# Editing a nanobody against a transporter associated domain

The target is a transporter associated domain-containing protein from Mycobacteriaceae.

Target sequence: LARISAITASPSSVEGTTGTGWRVSGLLRIDEVAAATGFRAPEGPYETIGGLVLREIGHIPAAGETVKLPALDPDGLLDPVLRWQARVIRMDGRRIDVLELTEIDAHAEAPGGRR

Starting nanobody, numbered sequentially: EVQLQASGGGLVQAGGSLRLSCAASRSIIIFALVGWYRQAPGKQRELVASISSRDKTYYPDSVKGRFAISRDNAENTVYLQMNSLKPEDTAVYYCNTFTFDFRDFWGQGTQVTVSS

The two are predicted to dock like this:
Amino acid sequence: LARISAITASPSSVEGTTGTGWRVSGLLRIDEVAAATGFRAPEGPYETIGGLVLREIGHIPAAGETVKLPALDPDGLLDPVLRWQARVIRMDGRRIDVLELTEIDAHAEAPGGRR
Amino acid sequence: EVQLQASGGGLVQAGGSLRLSCAASRSIIIFALVGWYRQAPGKQRELVASISSRDKTYYPDSVKGRFAISRDNAENTVYLQMNSLKPEDTAVYYCNTFTFDFRDFWGQGTQVTVSS
């Protein structure tokens, strides 16, 4: 069996703001996603990004559905915060096939002085 | 290998209630999305309730307010309480676990028959 991993960084216009969106296979392991995107998930009963998103959504999603993801702070803060969003791009049956990951924290804090 | 044992079906009059049970052979329900599906003769299998590992529930409109899914992690068992049953609820009911690594396990069905 061959596993095909795909992470594409793109300048997608996610939610009407400029930022890096990563289109990722739902089969990528959490550590692979962290290495490529910086998204660091809390410990949990999932090994892949698709499994994490399925758990956070809590039902079989439709394409287009979004969910905020808890993310560990790279600076060592104690609690995970909802700084990332996943959007389901494509389903394969009940499995999440392709996701788009976007960092919310950079947009919500408005680096240009929005608060 | 996960085995699911569904039970609790039977014959009941319209307006009555039944409680279905689905016992898992190992501690799987905390790693899965768990659901009840039903299939009537000549129809496709349809979801009637699901519960996530964090107790989020979902119901289609056809059963919302009448059916309630719950779980008991210590017993590895998921329940479906069916109230205000109607003849159109007649079907074989199946329990399912869909794990966060996308493995799919189905129980044997249990017949529910609702007489008018």

All structures and changes in binding described here are computed predictions, not measurements.

## Trial 1

The binder's CDR3 residue Phe100 rests against the target's Pro45, Gly51, Leu54 and Arg55. What does tryptophan in place of Phe100 do?

Prediction: The modelled interface deteriorates sharply. No reliable pose emerges, so the contacts cannot explain why.

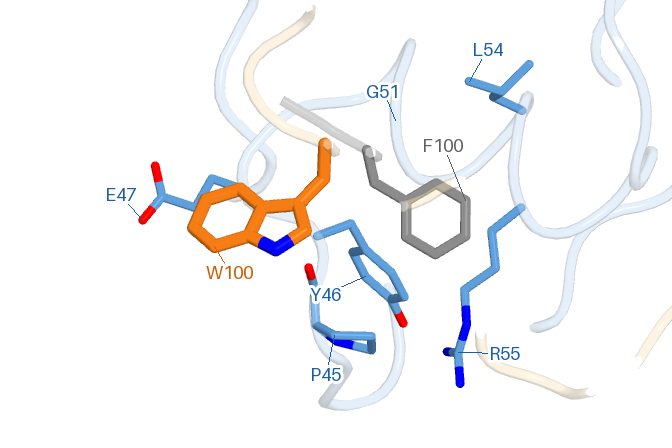
Tryptophan (orange) in place of Phe100 (gray), with target residues (blue) including Pro45, Gly51 and Arg55. Only one of the repeated predictions is pictured each time, with dashes for its possible hydrogen bonds; only those that persist from model to model count as bonds in the text.

## Trial 2

In CDR1, Leu33 touches the target's Gly58, His59 and Ile60 loop. How does tyrosine in place of Leu33 fare?

Prediction: The modelled interface deteriorates, leaving the pose uncertain. A rigid ring may crowd this loop.

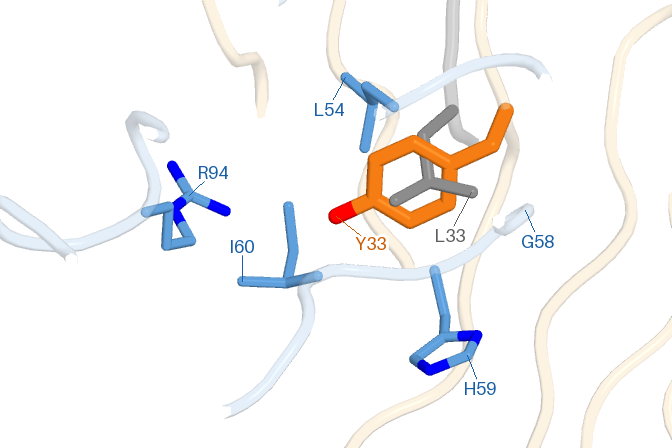
Tyrosine in place of Leu33, with target Gly58, His59 and Ile60.

## Trial 3

CDR1's Phe31 touches target Pro45, and CDR3's Phe98 meets target Leu54, Ile60 and Arg94. What follows from isoleucine in place of Phe31 and arginine in place of Phe98?

Prediction: A large deterioration follows, without a dependable pose. Positive charge may suit neither the hydrophobic patch nor nearby Arg94, though either edit could be responsible.

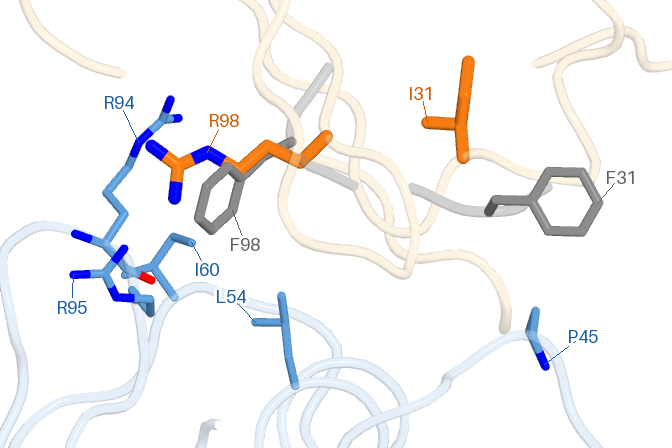
Isoleucine 31 and arginine 98 overlaid on the parent's pose, with target Pro45, Leu54 and Arg94.

## Trial 4

CDR2's Arg54 forms a salt bridge with target Glu56 but presses against the like-charged target Arg55. What about isoleucine in place of Arg54?

Prediction: The modelled interface improves, and this design becomes the parent. Ile54 lies against both target residues. Relieving the repulsion probably outweighs losing the salt bridge.

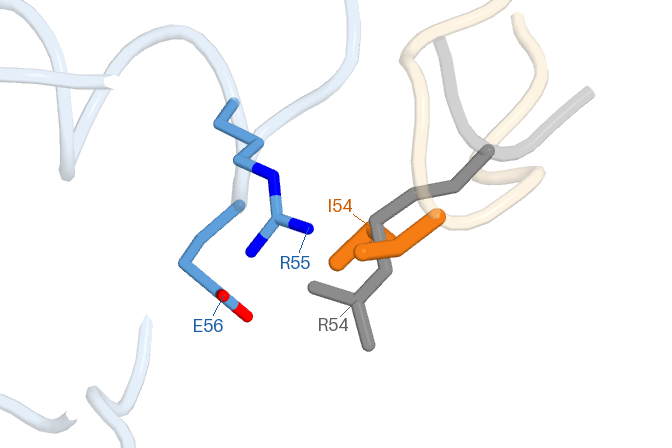
Isoleucine in place of Arg54, with target Arg55 and Glu56.

## Trial 5

In CDR3, Phe102 contacts target Leu27, Gly50, Leu54 and Arg95, while Asp104 pairs with target Arg94. What happens with isoleucine in place of Phe102 and serine in place of Asp104?

Prediction: The modelled interface deteriorates greatly, and no pose is trustworthy. Losing the broad ring, the salt bridge or both could account for it.

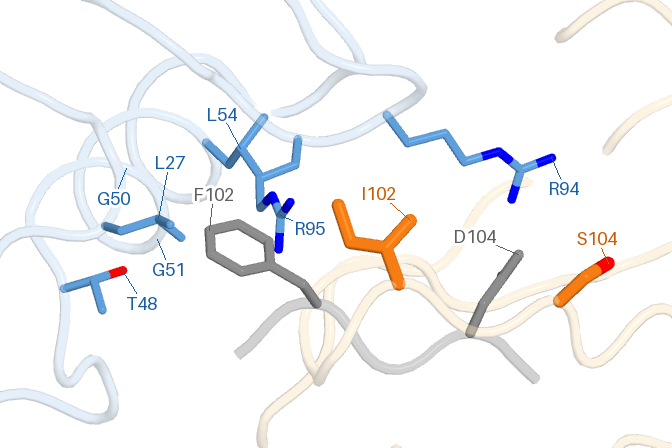
Isoleucine 102 and serine 104, with target Leu27, Leu54, Arg94 and Arg95.

## Trial 6

The binder's Phe98 and Phe102 both cover target Leu54, and touch target Arg94 and Arg95 respectively. What does arginine in place of each do?

Prediction: The pose becomes uncertain as the modelled interface deteriorates severely. Two positive charges probably fit poorly on a greasy surface edged by arginines.

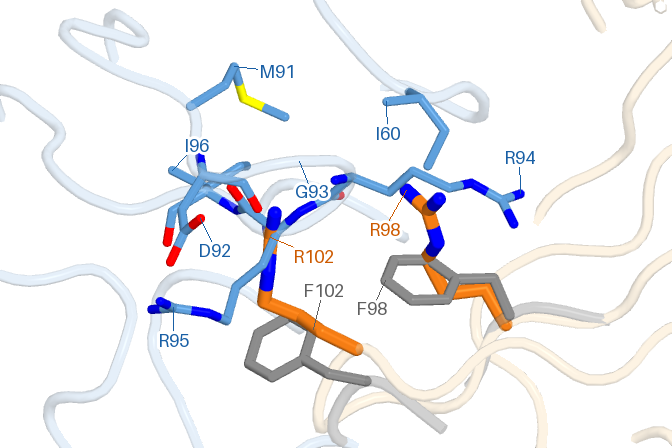
Arginines 98 and 102 overlaid on the parent's pose, with target Ile60, Arg94 and Arg95.

## Trial 7

CDR2's Tyr58 leans on target His59, while CDR3's Asp101 has no lasting contact. How do threonine in place of Tyr58 and lysine in place of Asp101 fare?

Prediction: The modelled interface deteriorates steeply, with no settled pose. Threonine may be too short to reach the histidine, and lysine adds positive charge toward an arginine-rich site.

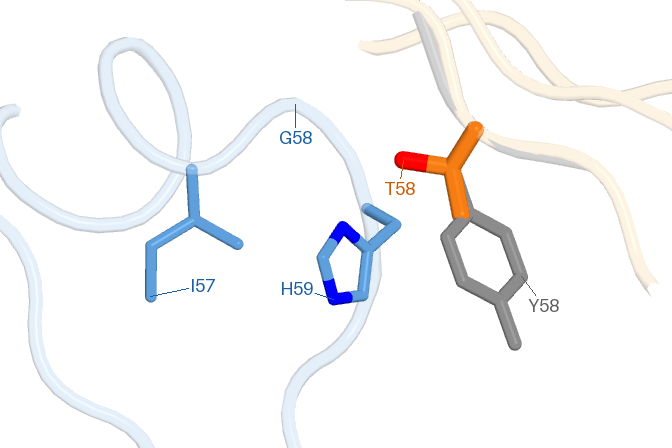
Threonine in place of Tyr58, overlaid on the parent's pose, with target Gly58 and His59.

## Trial 8

CDR2's Ser52 touches target Arg55 and hydrogen-bonds to its backbone. Binder Phe100 spans target Pro45, Tyr46, Gly51, Leu54 and Arg55. What about histidine in place of Ser52 and isoleucine in place of Phe100?

Prediction: The modelled interface deteriorates heavily and yields no credible pose. Histidine may crowd the backbone, or isoleucine may cover too little surface.

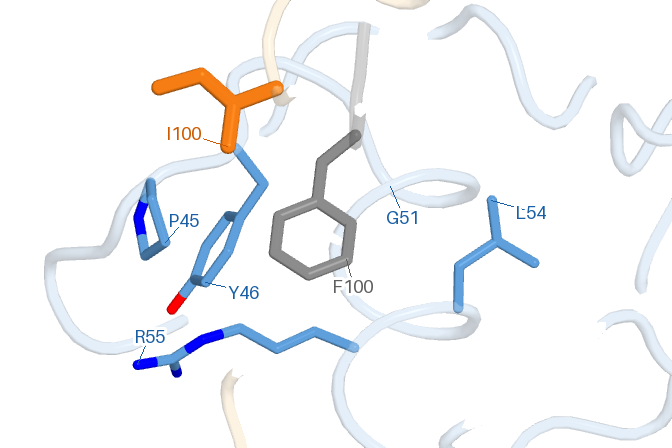
Isoleucine in place of Phe100, overlaid on the parent's pose, with target Pro45, Tyr46 and Arg55.

## Trial 9

Binder Ser52 holds the backbone of target Arg55, and binder Asp101 lacks a steady partner. What comes of glutamate in place of Ser52 and glycine in place of Asp101?

Prediction: The deterioration is large, and the pose unresolved. Glutamate may be too long here, while glycine could loosen CDR3.

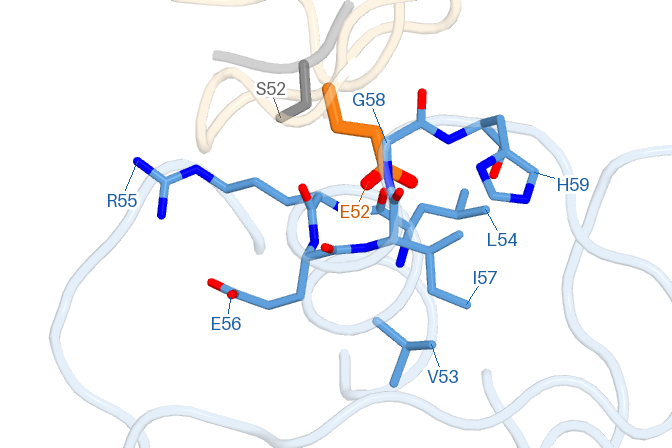
Glutamate in place of Ser52, overlaid on the parent's pose, with target Arg55 and Gly58.

## Trial 10

Binder Phe98 touches target Leu54, Ile60 and Arg94, and binder Asp104 forms a salt bridge with that arginine. What do leucine in place of Phe98 and glutamate in place of Asp104 do?

Prediction: Together they improve the modelled interface, and both join the parent. Leu98 keeps only the contact with target Leu54, while Glu104 retains the salt bridge and also lies along Arg94. Its longer reach may help, but neither edit is tested alone.

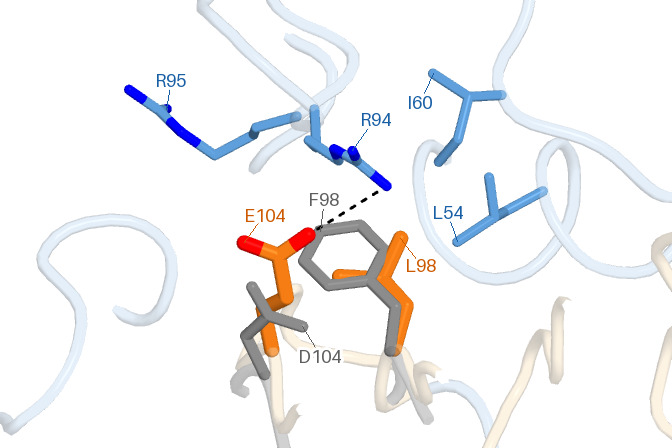
Leucine 98 and glutamate 104, with target Leu54, Ile60 and Arg94.

## Trial 11

In CDR2, Ser52 and Ser53 both touch target Arg55, the former bonding to its backbone. How do glutamine in place of Ser52 and threonine in place of Ser53 fare?

Prediction: The modelled interface deteriorates markedly. Gln52 preserves the hydrogen bond, but Thr53 makes no steady contact and binder Ile54 leaves Arg55. The added bulk may displace the loop.

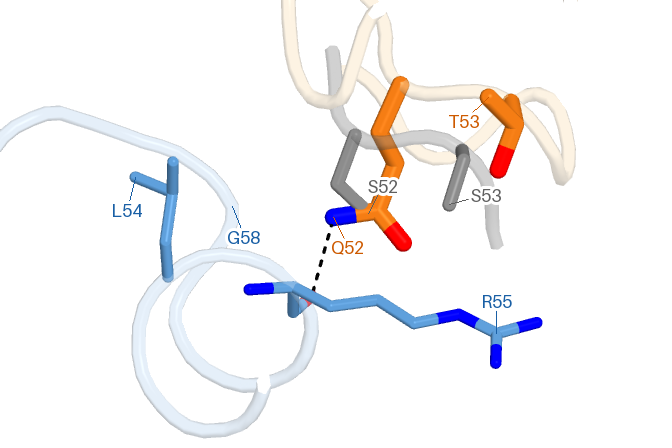
Glutamine 52 and threonine 53, with target Leu54, Arg55 and Gly58.

## Trial 12

Binder Ser53 touches target Arg55, and binder Phe100 covers target Pro45, Tyr46, Gly51 and Arg55. What happens with aspartate in place of Ser53 and tryptophan in place of Phe100?

Prediction: The modelled interface improves greatly, and both edits carry forward. Asp53 forms a salt bridge with Arg55, and Trp100 keeps the same four partners. Binder Lys56 gains packing and a salt bridge with target Glu56, while binder Leu98 leaves target Leu54. Tryptophan alone fared badly in trial 1, so any benefit from it probably depends on Asp53 or the earlier edits.

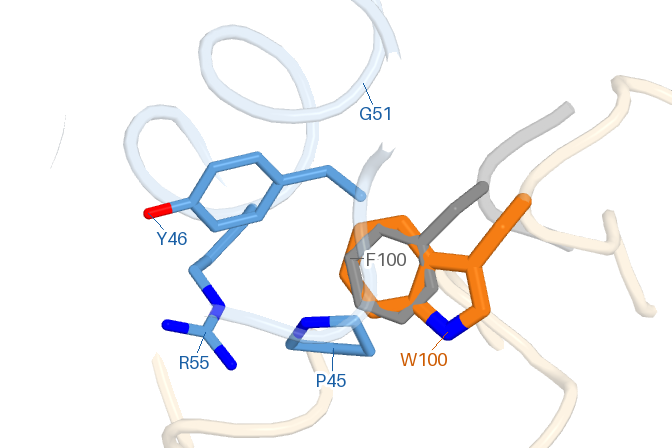
Tryptophan in place of Phe100, with target Pro45, Tyr46, Gly51 and Arg55.

## Trial 13

CDR2's Ser52 bonds to the backbone of target Arg55, and its Lys56 pairs with target Glu56. What about proline in place of Ser52 and aspartate in place of Lys56?

Prediction: A steep deterioration results in the modelled interface. Pro52 touches target Gly58 instead, and Asp56 only grazes the target, although binder Asp53 gains packing against Arg55. The lost hydrogen bond and the reversed charge are both plausible causes.

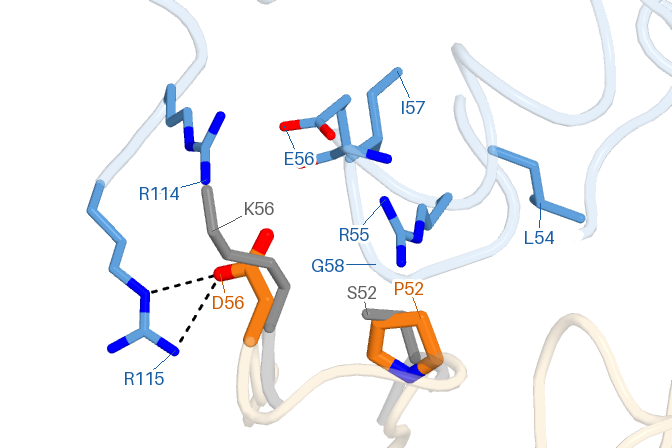
Proline 52 and aspartate 56, with target Arg55, Glu56 and Gly58.

## Trial 14

Binder Ile54 touches target Arg55, and binder Trp100 covers target Pro45, Tyr46, Gly51 and Arg55. What do leucine in place of Ile54 and phenylalanine in place of Trp100 do?

Prediction: The modelled interface deteriorates substantially. Leu54 still meets Arg55, but Phe100 reaches only Pro45 and Arg55. Binder Ser52 loses its hold on Arg55, and binder Lys56 its packing on target Glu56, suggesting that CDR2 shifts.

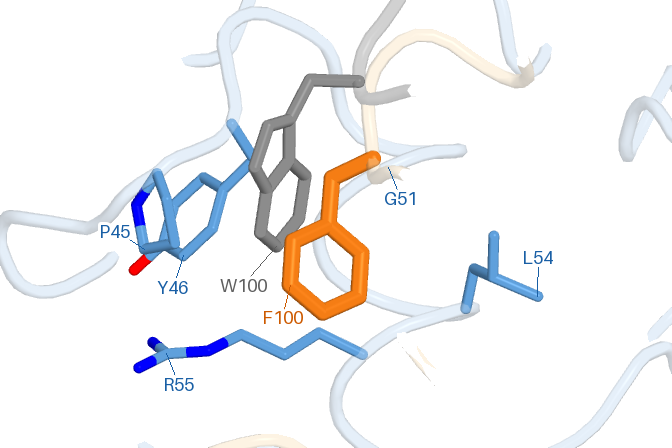
Phenylalanine in place of Trp100, with target Pro45, Tyr46, Gly51 and Arg55.

## Trial 15

Binder Trp100 has those same four partners, and binder Glu104 pairs with target Arg94. How do phenylalanine in place of Trp100 and aspartate in place of Glu104 fare?

Prediction: The modelled interface deteriorates sharply, though both positions keep their contacts and Phe100 adds target Leu54. Elsewhere some contacts form, while binder Leu33 leaves target Ile60, binder Ser50 leaves target His59, and binder Ser52 loses its hydrogen bond. This trial and the previous one both remove Trp100, hinting that it matters in this parent, though neither isolates it.

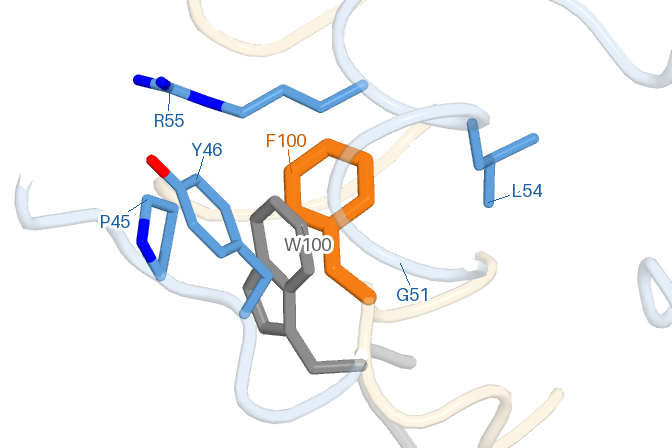
Phenylalanine in place of Trp100, with target Pro45, Tyr46, Leu54 and Arg55.

## Trial 16

CDR3's Arg103 has no persistent contact with the target. What does glutamate in place of Arg103 do?

Prediction: The modelled interface deteriorates. Glu103 also lacks a partner, and binder Asp53 gains packing against target Arg55, so the contacts do not explain the result.

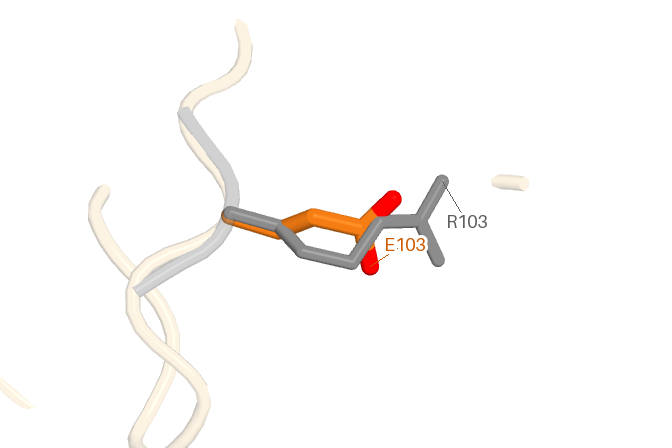
Glutamate in place of Arg103, with no target residue near enough to draw.

## Trial 17

Binder Ser52 sits against target Arg55 and bonds to its backbone. What happens with arginine in place of Ser52?

Prediction: This edit alone makes the modelled interface deteriorate severely, leaving no reliable pose. Every replacement tried here is bulkier than serine and appears in a poorer design, suggesting a tight site.

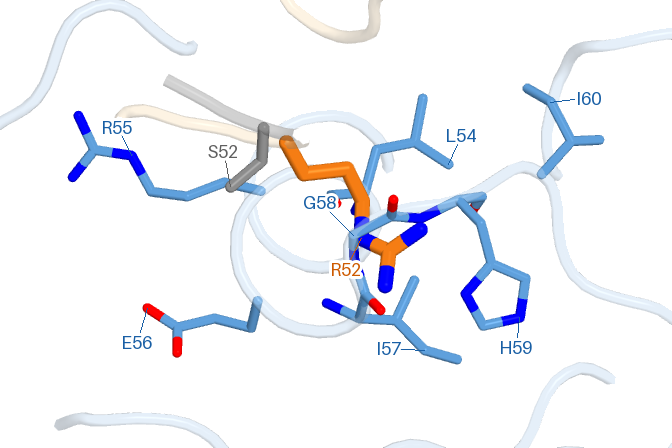
Arginine in place of Ser52, overlaid on the parent's pose, with target Arg55 and Gly58.

## The final design

The best design comes from trial 12 and carries Asp53, Ile54, Leu98, Trp100 and Glu104. Its interface is confidently modelled and predicted to be far better than the starting one.

Final sequence: EVQLQASGGGLVQAGGSLRLSCAASRSIIIFALVGWYRQAPGKQRELVASISDIDKTYYPDSVKGRFAISRDNAENTVYLQMNSLKPEDTAVYYCNTLTWDFREFWGQGTQVTVSS

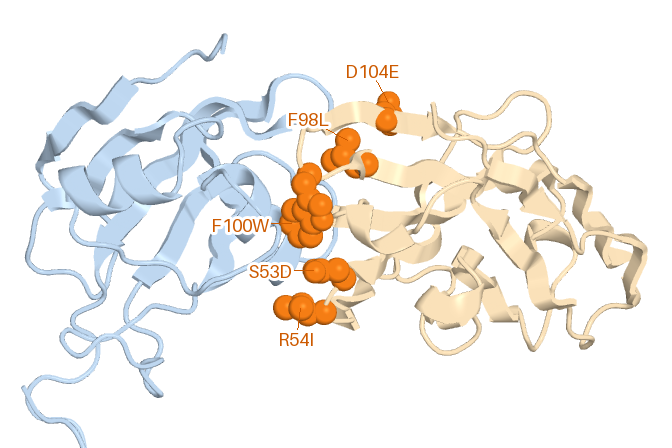
The final complex, with the target pale blue, the binder pale orange and the changed side chains as orange spheres.

## What this target wants

Around the target's helical Arg55 and Glu56, the predictions favor a CDR2 with small Ser52 bonding to the backbone, acidic Asp53, uncharged Ile54 and basic Lys56. Binder Leu33 and Tyr58 cover the adjoining target loop around His59.

In CDR3, they favor aromatic rings: Trp100, in the company of the other retained edits, over target Pro45, Tyr46 and Gly51, and Phe102 over target Leu27, Leu54 and Arg95. Target Arg94 is met by hydrophobic Leu98, acidic Glu104 and hydrogen bonds from the binder's Tyr37 and Asn96.

They disfavor bulk at binder position 52, tyrosine at 33, glutamate at 103 and positive charge beside the target's arginines. Many edits come in pairs, so their individual effects remain uncertain.